# Nanobody design against a DUF86 domain-containing protein

The target is a DUF86 domain-containing protein from Candidatus Pacearchaeota.

Target sequence: MYDIERIGKIVSDIERYLKEIEGYNINFTKDLEDSKNYHASSMIVFAIFNRIIDLGGEIISAERLGAPNAYQDIMPLLAKAGLMNKSEAEDLNKLVIKRNILAHFYEDIDEKELFSILKELVLVKKFVEKIKKRISKNREI

Starting nanobody, numbered sequentially like the target: QVQLQESGGGLVQPGGSLRLSCAASGSYSMLGLMGWYRQPPGKQREWVATIIVNGSIHYADSVKGRFAISRDNAKNTVYLQMNDLKPEDTAVYYCNAETLASDSWGQGTQVTVSS

Computed backbone of the complex, before any changes:
């Protein structure tokens, strides 16, 4: 059974964070040389990654898809359940893994790597859209 | 707001090839994706291919190995090379661009595959 209130909150947070990042107008690596842009983006990206882990966990629990042993098990479990294909899951899993780097090696991540992460955030938007569609379909049935 | 203009559709025989183009103009984000969808006669719009700003490419199973999506960043243009075309590929093809917070659609270009 889906926890609609919690999922709704998580989705709302992710969508708000994506809008905030877009509003920073970061289009080139050099825009991250401004320390306010760097720190704000880094913090929002970390928040986004935590929220997609939470969202994936809610779906796995509600649909009884298994018991992930680590964060990097979440996206493969969702792919096995047909939420996305293997390639999409691999791309998202790379982002989940980078959450750990941001948590432990935050000071070592340079502007190029942070910008590389920003260029992948549209995958989070697509993930949220797939989750919303799956919940809507399953509740209709 | 991104504005999209498709071109390259037409009538082609089975087994033939077409190359669709989608030129993006206006304000655009480097943090997005572009893709192709199609609407066959009497059917719902279906996803065909996506190219992400990071270079990743994804295809629907029905077109894998026959279609190739590519991007020319200098021209802000995305292409769909369609080879070995079949009658079931007949559809209006739409270009799509998505940013983190919004999306835009082109007007569509007709592709007809028939003898």
């Amino acid at each position: 059974m889906y926890d609609i209130e919690r999922i709704g909150k998580i989705v709302s947070d992710i969508e708000r964070y994506l809008k905030e990042i877009e509003g920073y107008n970061i289009n080139f690596t050099k825009d991250l040389e401004d320390s306010k842009n760097y720190h704000a983006s880094s913090m929002i990206v970390f928040a986004i990654f935590n929220r997609i882990i939470d969202l994936g966990g809610e779906i796995i629990s509600a649909e009884r898809l298994g018991a992930p042993n680590a964060y990097q098990d979440i996206m493969p479990l969702l792919a096995k359940a047909g939420l996305m294909n293997k390639s999409e899951a691999e791309d998202l899993n790379k982002l989940v893994i980078k959450r750990n780097i941001l948590a432990h090696f935050y000071e070592d991540i340079d502007e190029k790597e942070l910008f590389s992460i920003l260029k992948e955030l549209v995958l989070v938007k697509k993930f949220v859209e797939k989750i919303k569609k799956r919940i809507s379909k399953n509740r209709e049935i | 707001q991104v504005q999209l203009q498709e071109s390259g559709g037409g009538l082609v025989q089975p087994g033939g090839s077409l190359r669709l183009s989608c030129a993006a103009s206006g304000s655009y984000s480097m943090l997005g994706l572009m893709g192709w969808y199609r609407q066959p006669p009497g059917k719902q719009r279906e996803w065909v291919a996506t190219i992400i700003v990071n270079g990743s490419i994804h295809y629907a199973d029905s077109v894998k190995g026959r279609f190739a999506i590519s991007r020319d960043n200098a021209k802000n243009t995305v292409y769909l090379q369609m080879n070995d075309l079949k009658p079931e590929d007949t559809a209006v093809y739409y270009c799509n661009a998505e940013t983190l917070a919004s999306d835009s659609w082109g007007q569509g270009t007709q592709v007809t595959v028939s003898s």

All structures and binding effects here are computed predictions, not measurements.

## Step 1: L31I and H58N

Together, L31I in CDR1 and H58N in CDR2 are predicted to strengthen binding greatly, giving the current lead. Ile31 loses leucine's contacts with target Leu118 and Lys119, while Asn58 trades histidine's hydrogen bonds to target Ser87 and Asp91 for a faint contact with Asn85. Binder Ser29 and Ala101 gain packing against target Glu22, and binder Met30 moves from Asn27 to Lys119. This repacking may help, but neither change can be credited alone.

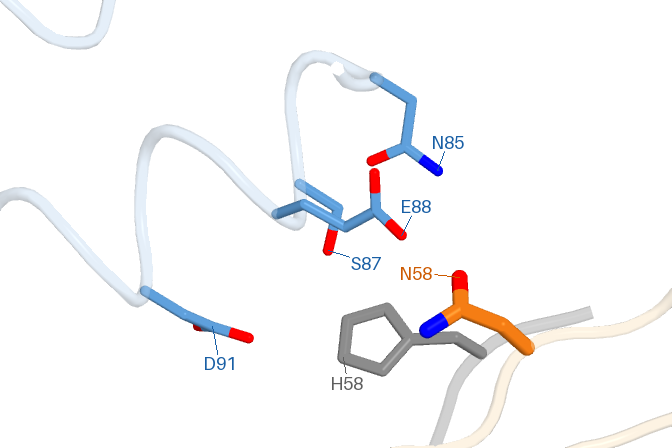
H58N near target Asn85, Ser87, Glu88 and Asp91, with the old side chain gray, the new one orange and target residues blue. Dashes in these pictures mark polar contacts in a single prediction; the text counts only contacts that most of the models share.

## Step 2: N54S

Predicted affinity rises with N54S in CDR2, and this design becomes the current lead. Serine keeps the hydrogen bond to target Glu120 without asparagine's additional packing. A compact hydroxyl may serve this carboxylate with less crowding.

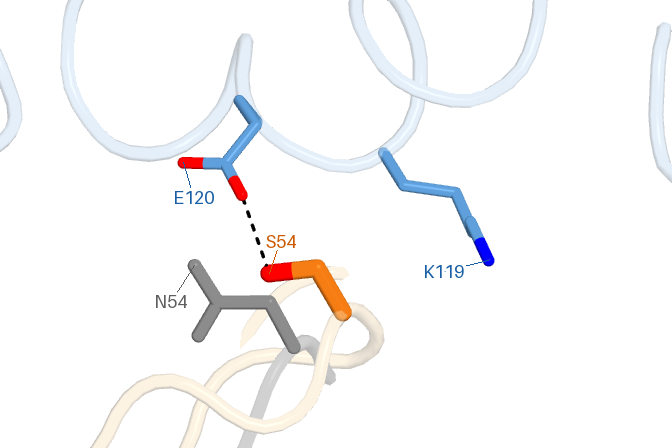
N54S beside target Lys119 and Glu120.

## Step 3: L33E and V53S

Combining L33E in CDR1 with V53S in CDR2 is predicted to be very damaging. Glu33 forms a salt bridge with target Lys126 but loses Val122, and Ser53 only grazes target Lys119. Removing two hydrophobic side chains probably costs more than the charge pair returns.

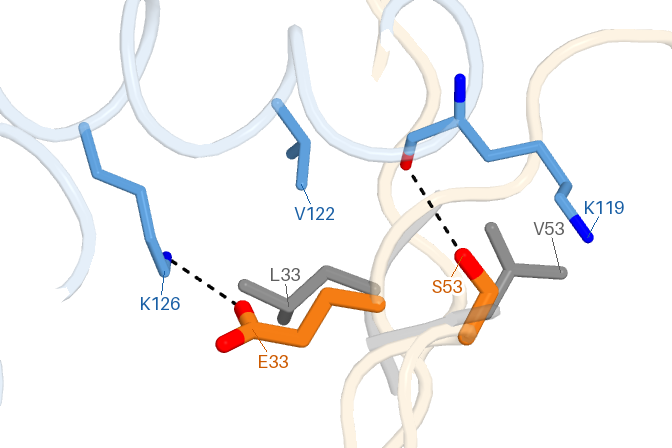
L33E and V53S with target Lys119, Val122 and Lys126.

## Step 4: L33E

L33E alone scores far below the current lead. A salt bridge to target Lys126 replaces leucine's packing against both Val122 and Lys126. The site appears to prefer a nonpolar partner for the valine and the lysine's hydrocarbon stem.

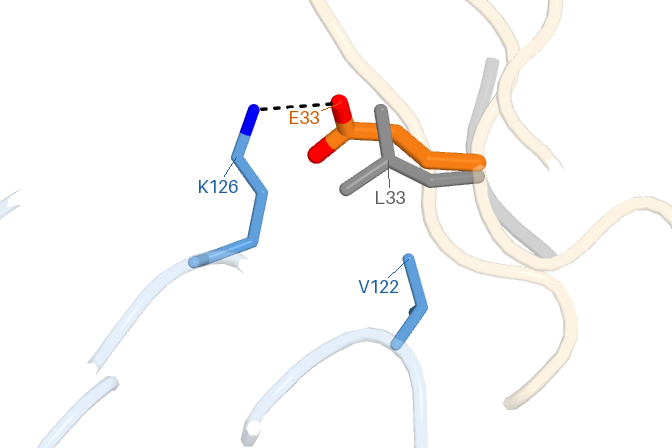
L33E facing target Val122 and Lys126.

## Step 5: V53S

On its own, V53S is predicted to weaken binding. Serine gains a hydrogen bond to target Glu120 but gives up valine's contact with Lys119, and binder Leu33 loses target Val122. The polar bond seems a poor exchange for that packing.

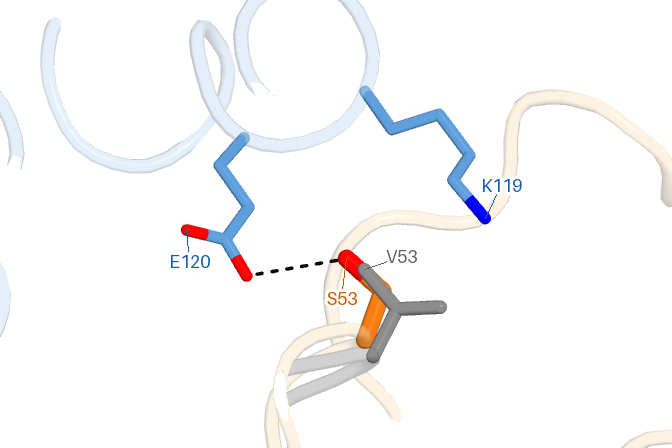
V53S near target Lys119 and Glu120, with the old binder overlaid on the new pose.

## Step 6: E98L

With E98L in CDR3, predicted affinity falls. Glutamate forms salt bridges with target Lys125 and Lys126, although it sits near the like-charged Glu129. Leucine rests against Val122 and Lys126, while binder Leu33 loses Val122. The two salt bridges apparently outweigh any relief from repulsion.

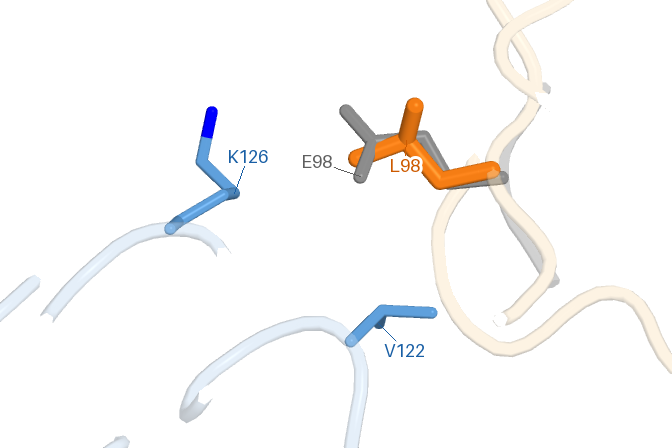
E98L near target Val122 and Lys126, with the old binder superimposed on the new pose.

## Step 7: E98W

E98W is predicted to weaken binding sharply. Like leucine, tryptophan contacts target Val122 and Lys126 and forfeits both salt bridges. The binder also shifts position, suggesting that the large ring adds a problem of fit to the loss of charge.

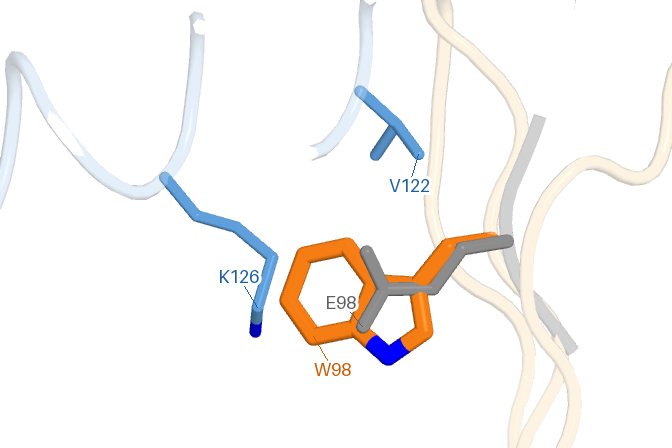
E98W near target Val122 and Lys126, with the old binder overlaid on the new pose.

## Step 8: M30Y and D103Y

The design with M30Y in CDR1 and D103Y in CDR3 scores well below the current lead. Tyr30 keeps the backbone hydrogen bond to target Asn27 and the Lys119 contact, but loses Phe115. Binder position 103 remains marginal to target Lys125. Flexible methionine may fit better than a rigid ring, though the two effects cannot be separated.

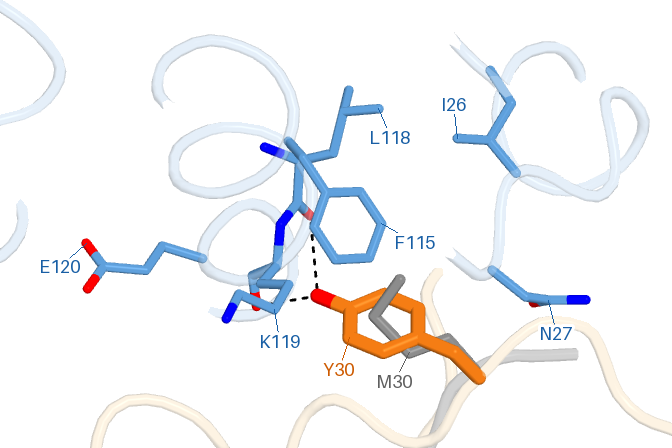
M30Y among target Asn27, Phe115, Leu118 and Lys119.

## Step 9: T99Q

T99Q in CDR3 is predicted to be damaging. The backbone hydrogen bond to target Lys125 survives, but the side-chain bond to Glu22 disappears. Threonine's short reach probably positions its hydroxyl for a bond that the longer glutamine does not reproduce.

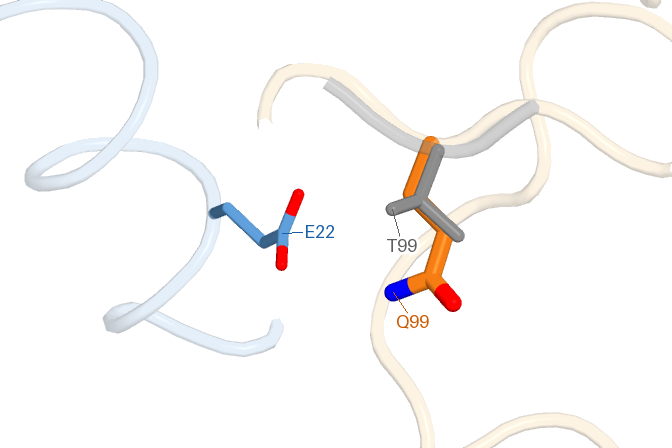
T99Q beside target Glu22.

## Step 10: Y28T and L33E

Predicted affinity drops steeply when Y28T in CDR1 accompanies L33E. Thr28 loses tyrosine's slight contact with target Asn27, and Glu33 again swaps packing for a salt bridge to target Lys126. L33E alone has a similarly large effect, so the role of Y28T is unclear.

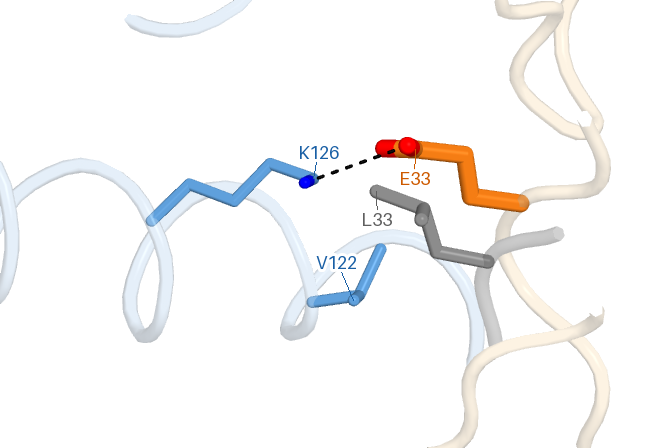
L33E with target Val122 and Lys126.

## Step 11: I52Q

I52Q in CDR2 brings a large fall in predicted affinity. Isoleucine sits against target Val122 and Leu123, whereas glutamine merely brushes Leu123. A polar amide is likely a poor cover for this hydrophobic patch.

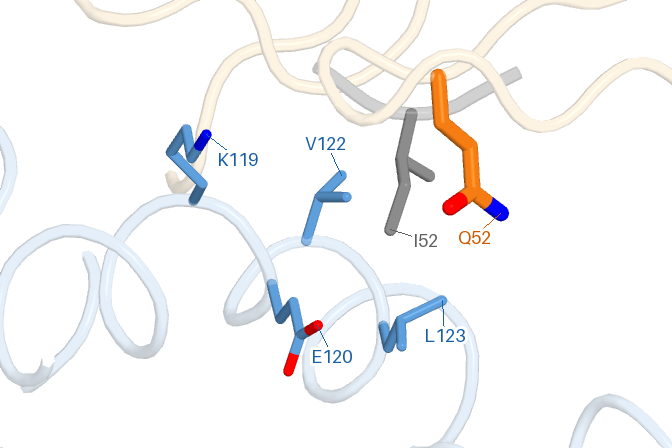
I52Q near target Lys119, Glu120, Val122 and Leu123.

## Step 12: L33E and S102T

Paired with S102T in CDR3, L33E is predicted to weaken binding. Thr102 preserves the backbone hydrogen bond to target Lys125. Glu33 forms its salt bridge and this time retains packing against target Val122 and Lys126. That may explain why the loss is milder than with L33E alone, although a carboxylate still seems less suitable than leucine.

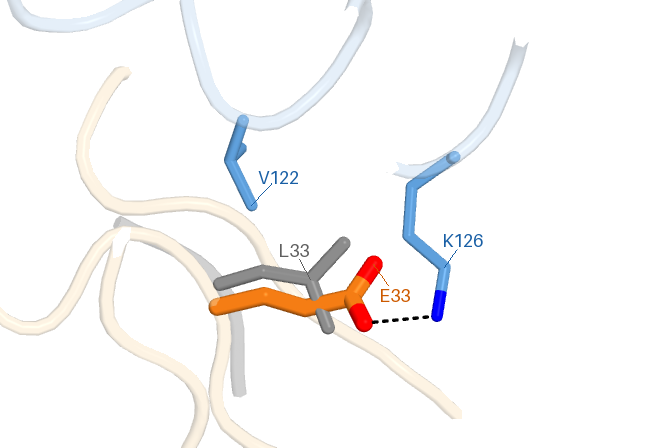
L33E alongside target Val122 and Lys126.

## Step 13: V53A

V53A is predicted to be highly damaging. Alanine still reaches target Lys119, but binder Ser29, Met30 and Leu33 lose interactions with target Glu22, Asn27 and Val122, respectively. Valine's bulk may help seat the neighboring CDR1. Serine causes the same losses, so these alone do not explain the larger drop.

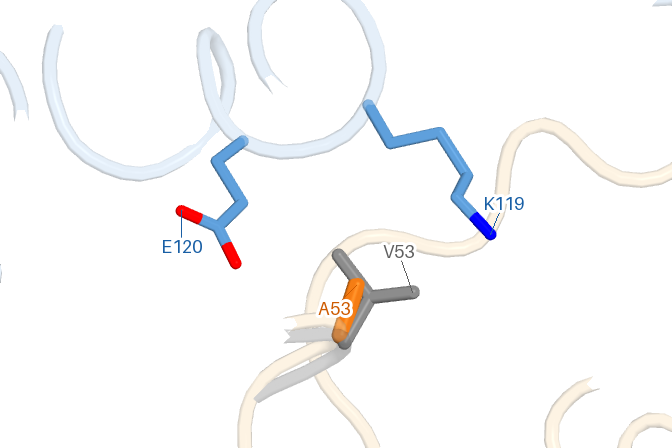
V53A near target Lys119 and Glu120, with the old binder superimposed on the new pose.

## Step 14: S56A

S56A in CDR2 is predicted to be tolerated, scoring about level with the current lead, and is not carried forward. Both side chains make only slight contact with target Asp91, so the hydroxyl probably contributes little.

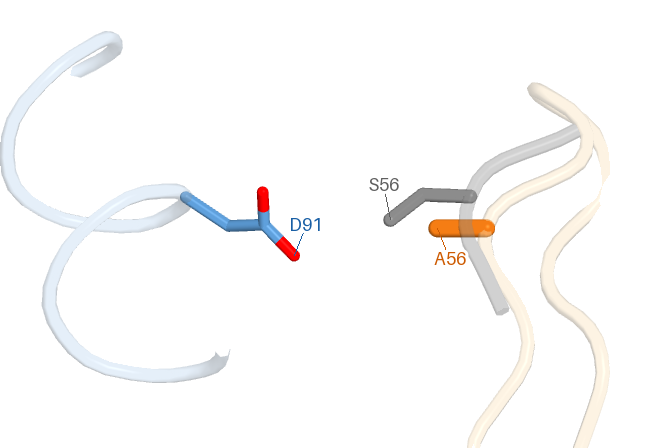
S56A near target Asp91.

## Step 15: G32L and I52Q

G32L in CDR1 together with I52Q scores far below the current lead. Leu32 adds packing against target Lys119 and Val122, but Gln52 hardly reaches Val122. Binder Leu33 loses its packing, and binder Ser54 its bond to target Glu120. The added leucine may crowd its neighbors, though I52Q alone already carries a large predicted penalty.

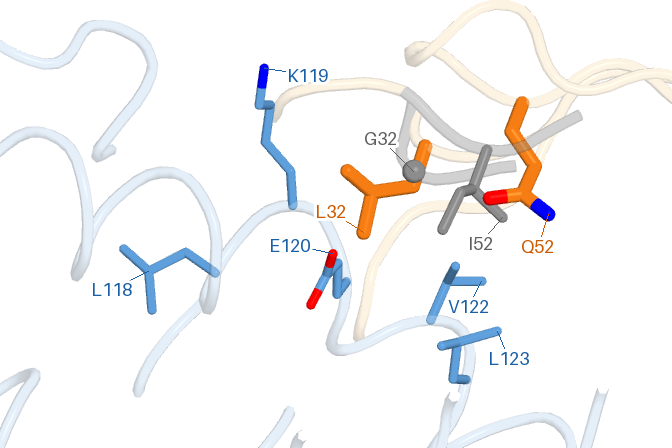
G32L and I52Q among target Lys119, Glu120, Val122 and Leu123.

## Step 16: V53R

Predicted affinity declines with V53R. Arginine keeps the contact with target Lys119 and adds a hydrogen bond to the backbone of target Asn27. The contacts do not explain the decline, though a long, positive side chain beside a lysine may be less favorable than compact valine.

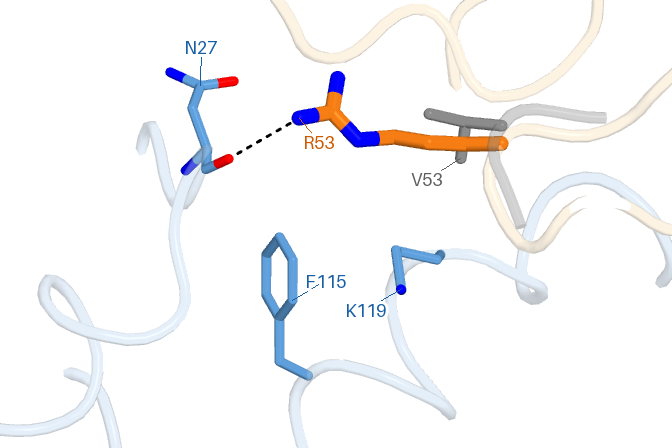
V53R with target Asn27, Phe115 and Lys119.

## Step 17: V53A and I57T

V53A combined with I57T in CDR2 is predicted to weaken binding severely. Thr57 gains a backbone hydrogen bond to target Ser87, where isoleucine has no stable contact. However, Ala53 only skims target Lys119 and Glu120, and binder Met30 loses Lys119 and its bond to Asn27. The outcome resembles V53A alone, with no sign of rescue by the new bond.

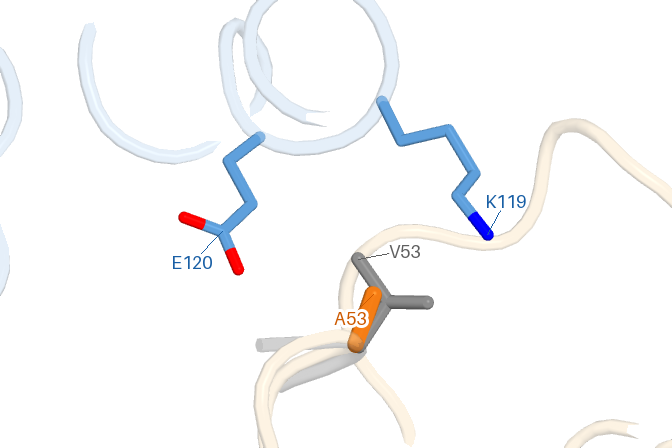
V53A beside target Lys119 and Glu120, with the old binder overlaid on the new pose.

## The final design and what the target wants

The best design comes from step 2 and carries L31I, H58N and N54S. It scores far above the starting nanobody, with moderate confidence in the modelled interface.

Final sequence: QVQLQESGGGLVQPGGSLRLSCAASGSYSMIGLMGWYRQPPGKQREWVATIIVSGSINYADSVKGRFAISRDNAKNTVYLQMNDLKPEDTAVYYCNAETLASDSWGQGTQVTVSS

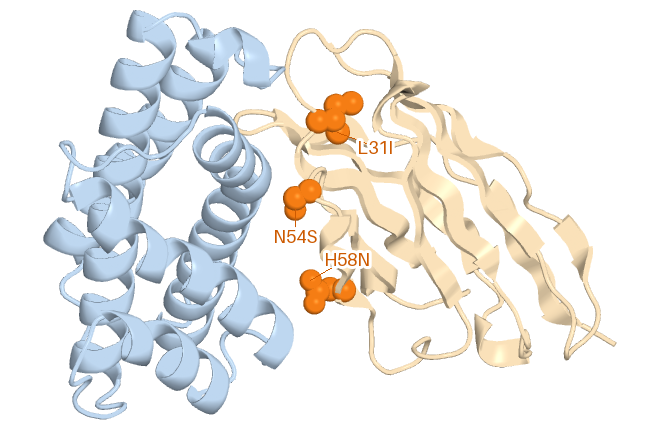
The final complex, with the target pale blue, the binder pale orange and side chains that differ from the start as orange spheres.

The predictions favor aliphatic side chains along the target helix bearing Lys119, Val122, Leu123 and Lys126: binder Leu33, Ile52 and Val53. Binder Met30 extends this surface to target Phe115. Binder Leu100, never varied, covers target Leu18, Leu121 and Val122.

Around this core, they favor short hydroxyl side chains facing acids, with binder Ser54 at target Glu120 and binder Thr99 at target Glu22. Binder position 98 prefers a negative charge for target Lys125 and Lys126. In the final model, binder Asn58 hydrogen-bonds to target Ser87, and the CDR3 backbone bonds to target Glu22 and Lys125. Binder position 56 accepts serine or alanine.

The predictions disfavor glutamate at binder position 33, glutamine at 52 or 99, smaller or positively charged residues at 53, and hydrophobic replacements at 98. A new salt bridge or hydrogen bond is not expected to repay lost packing in the core.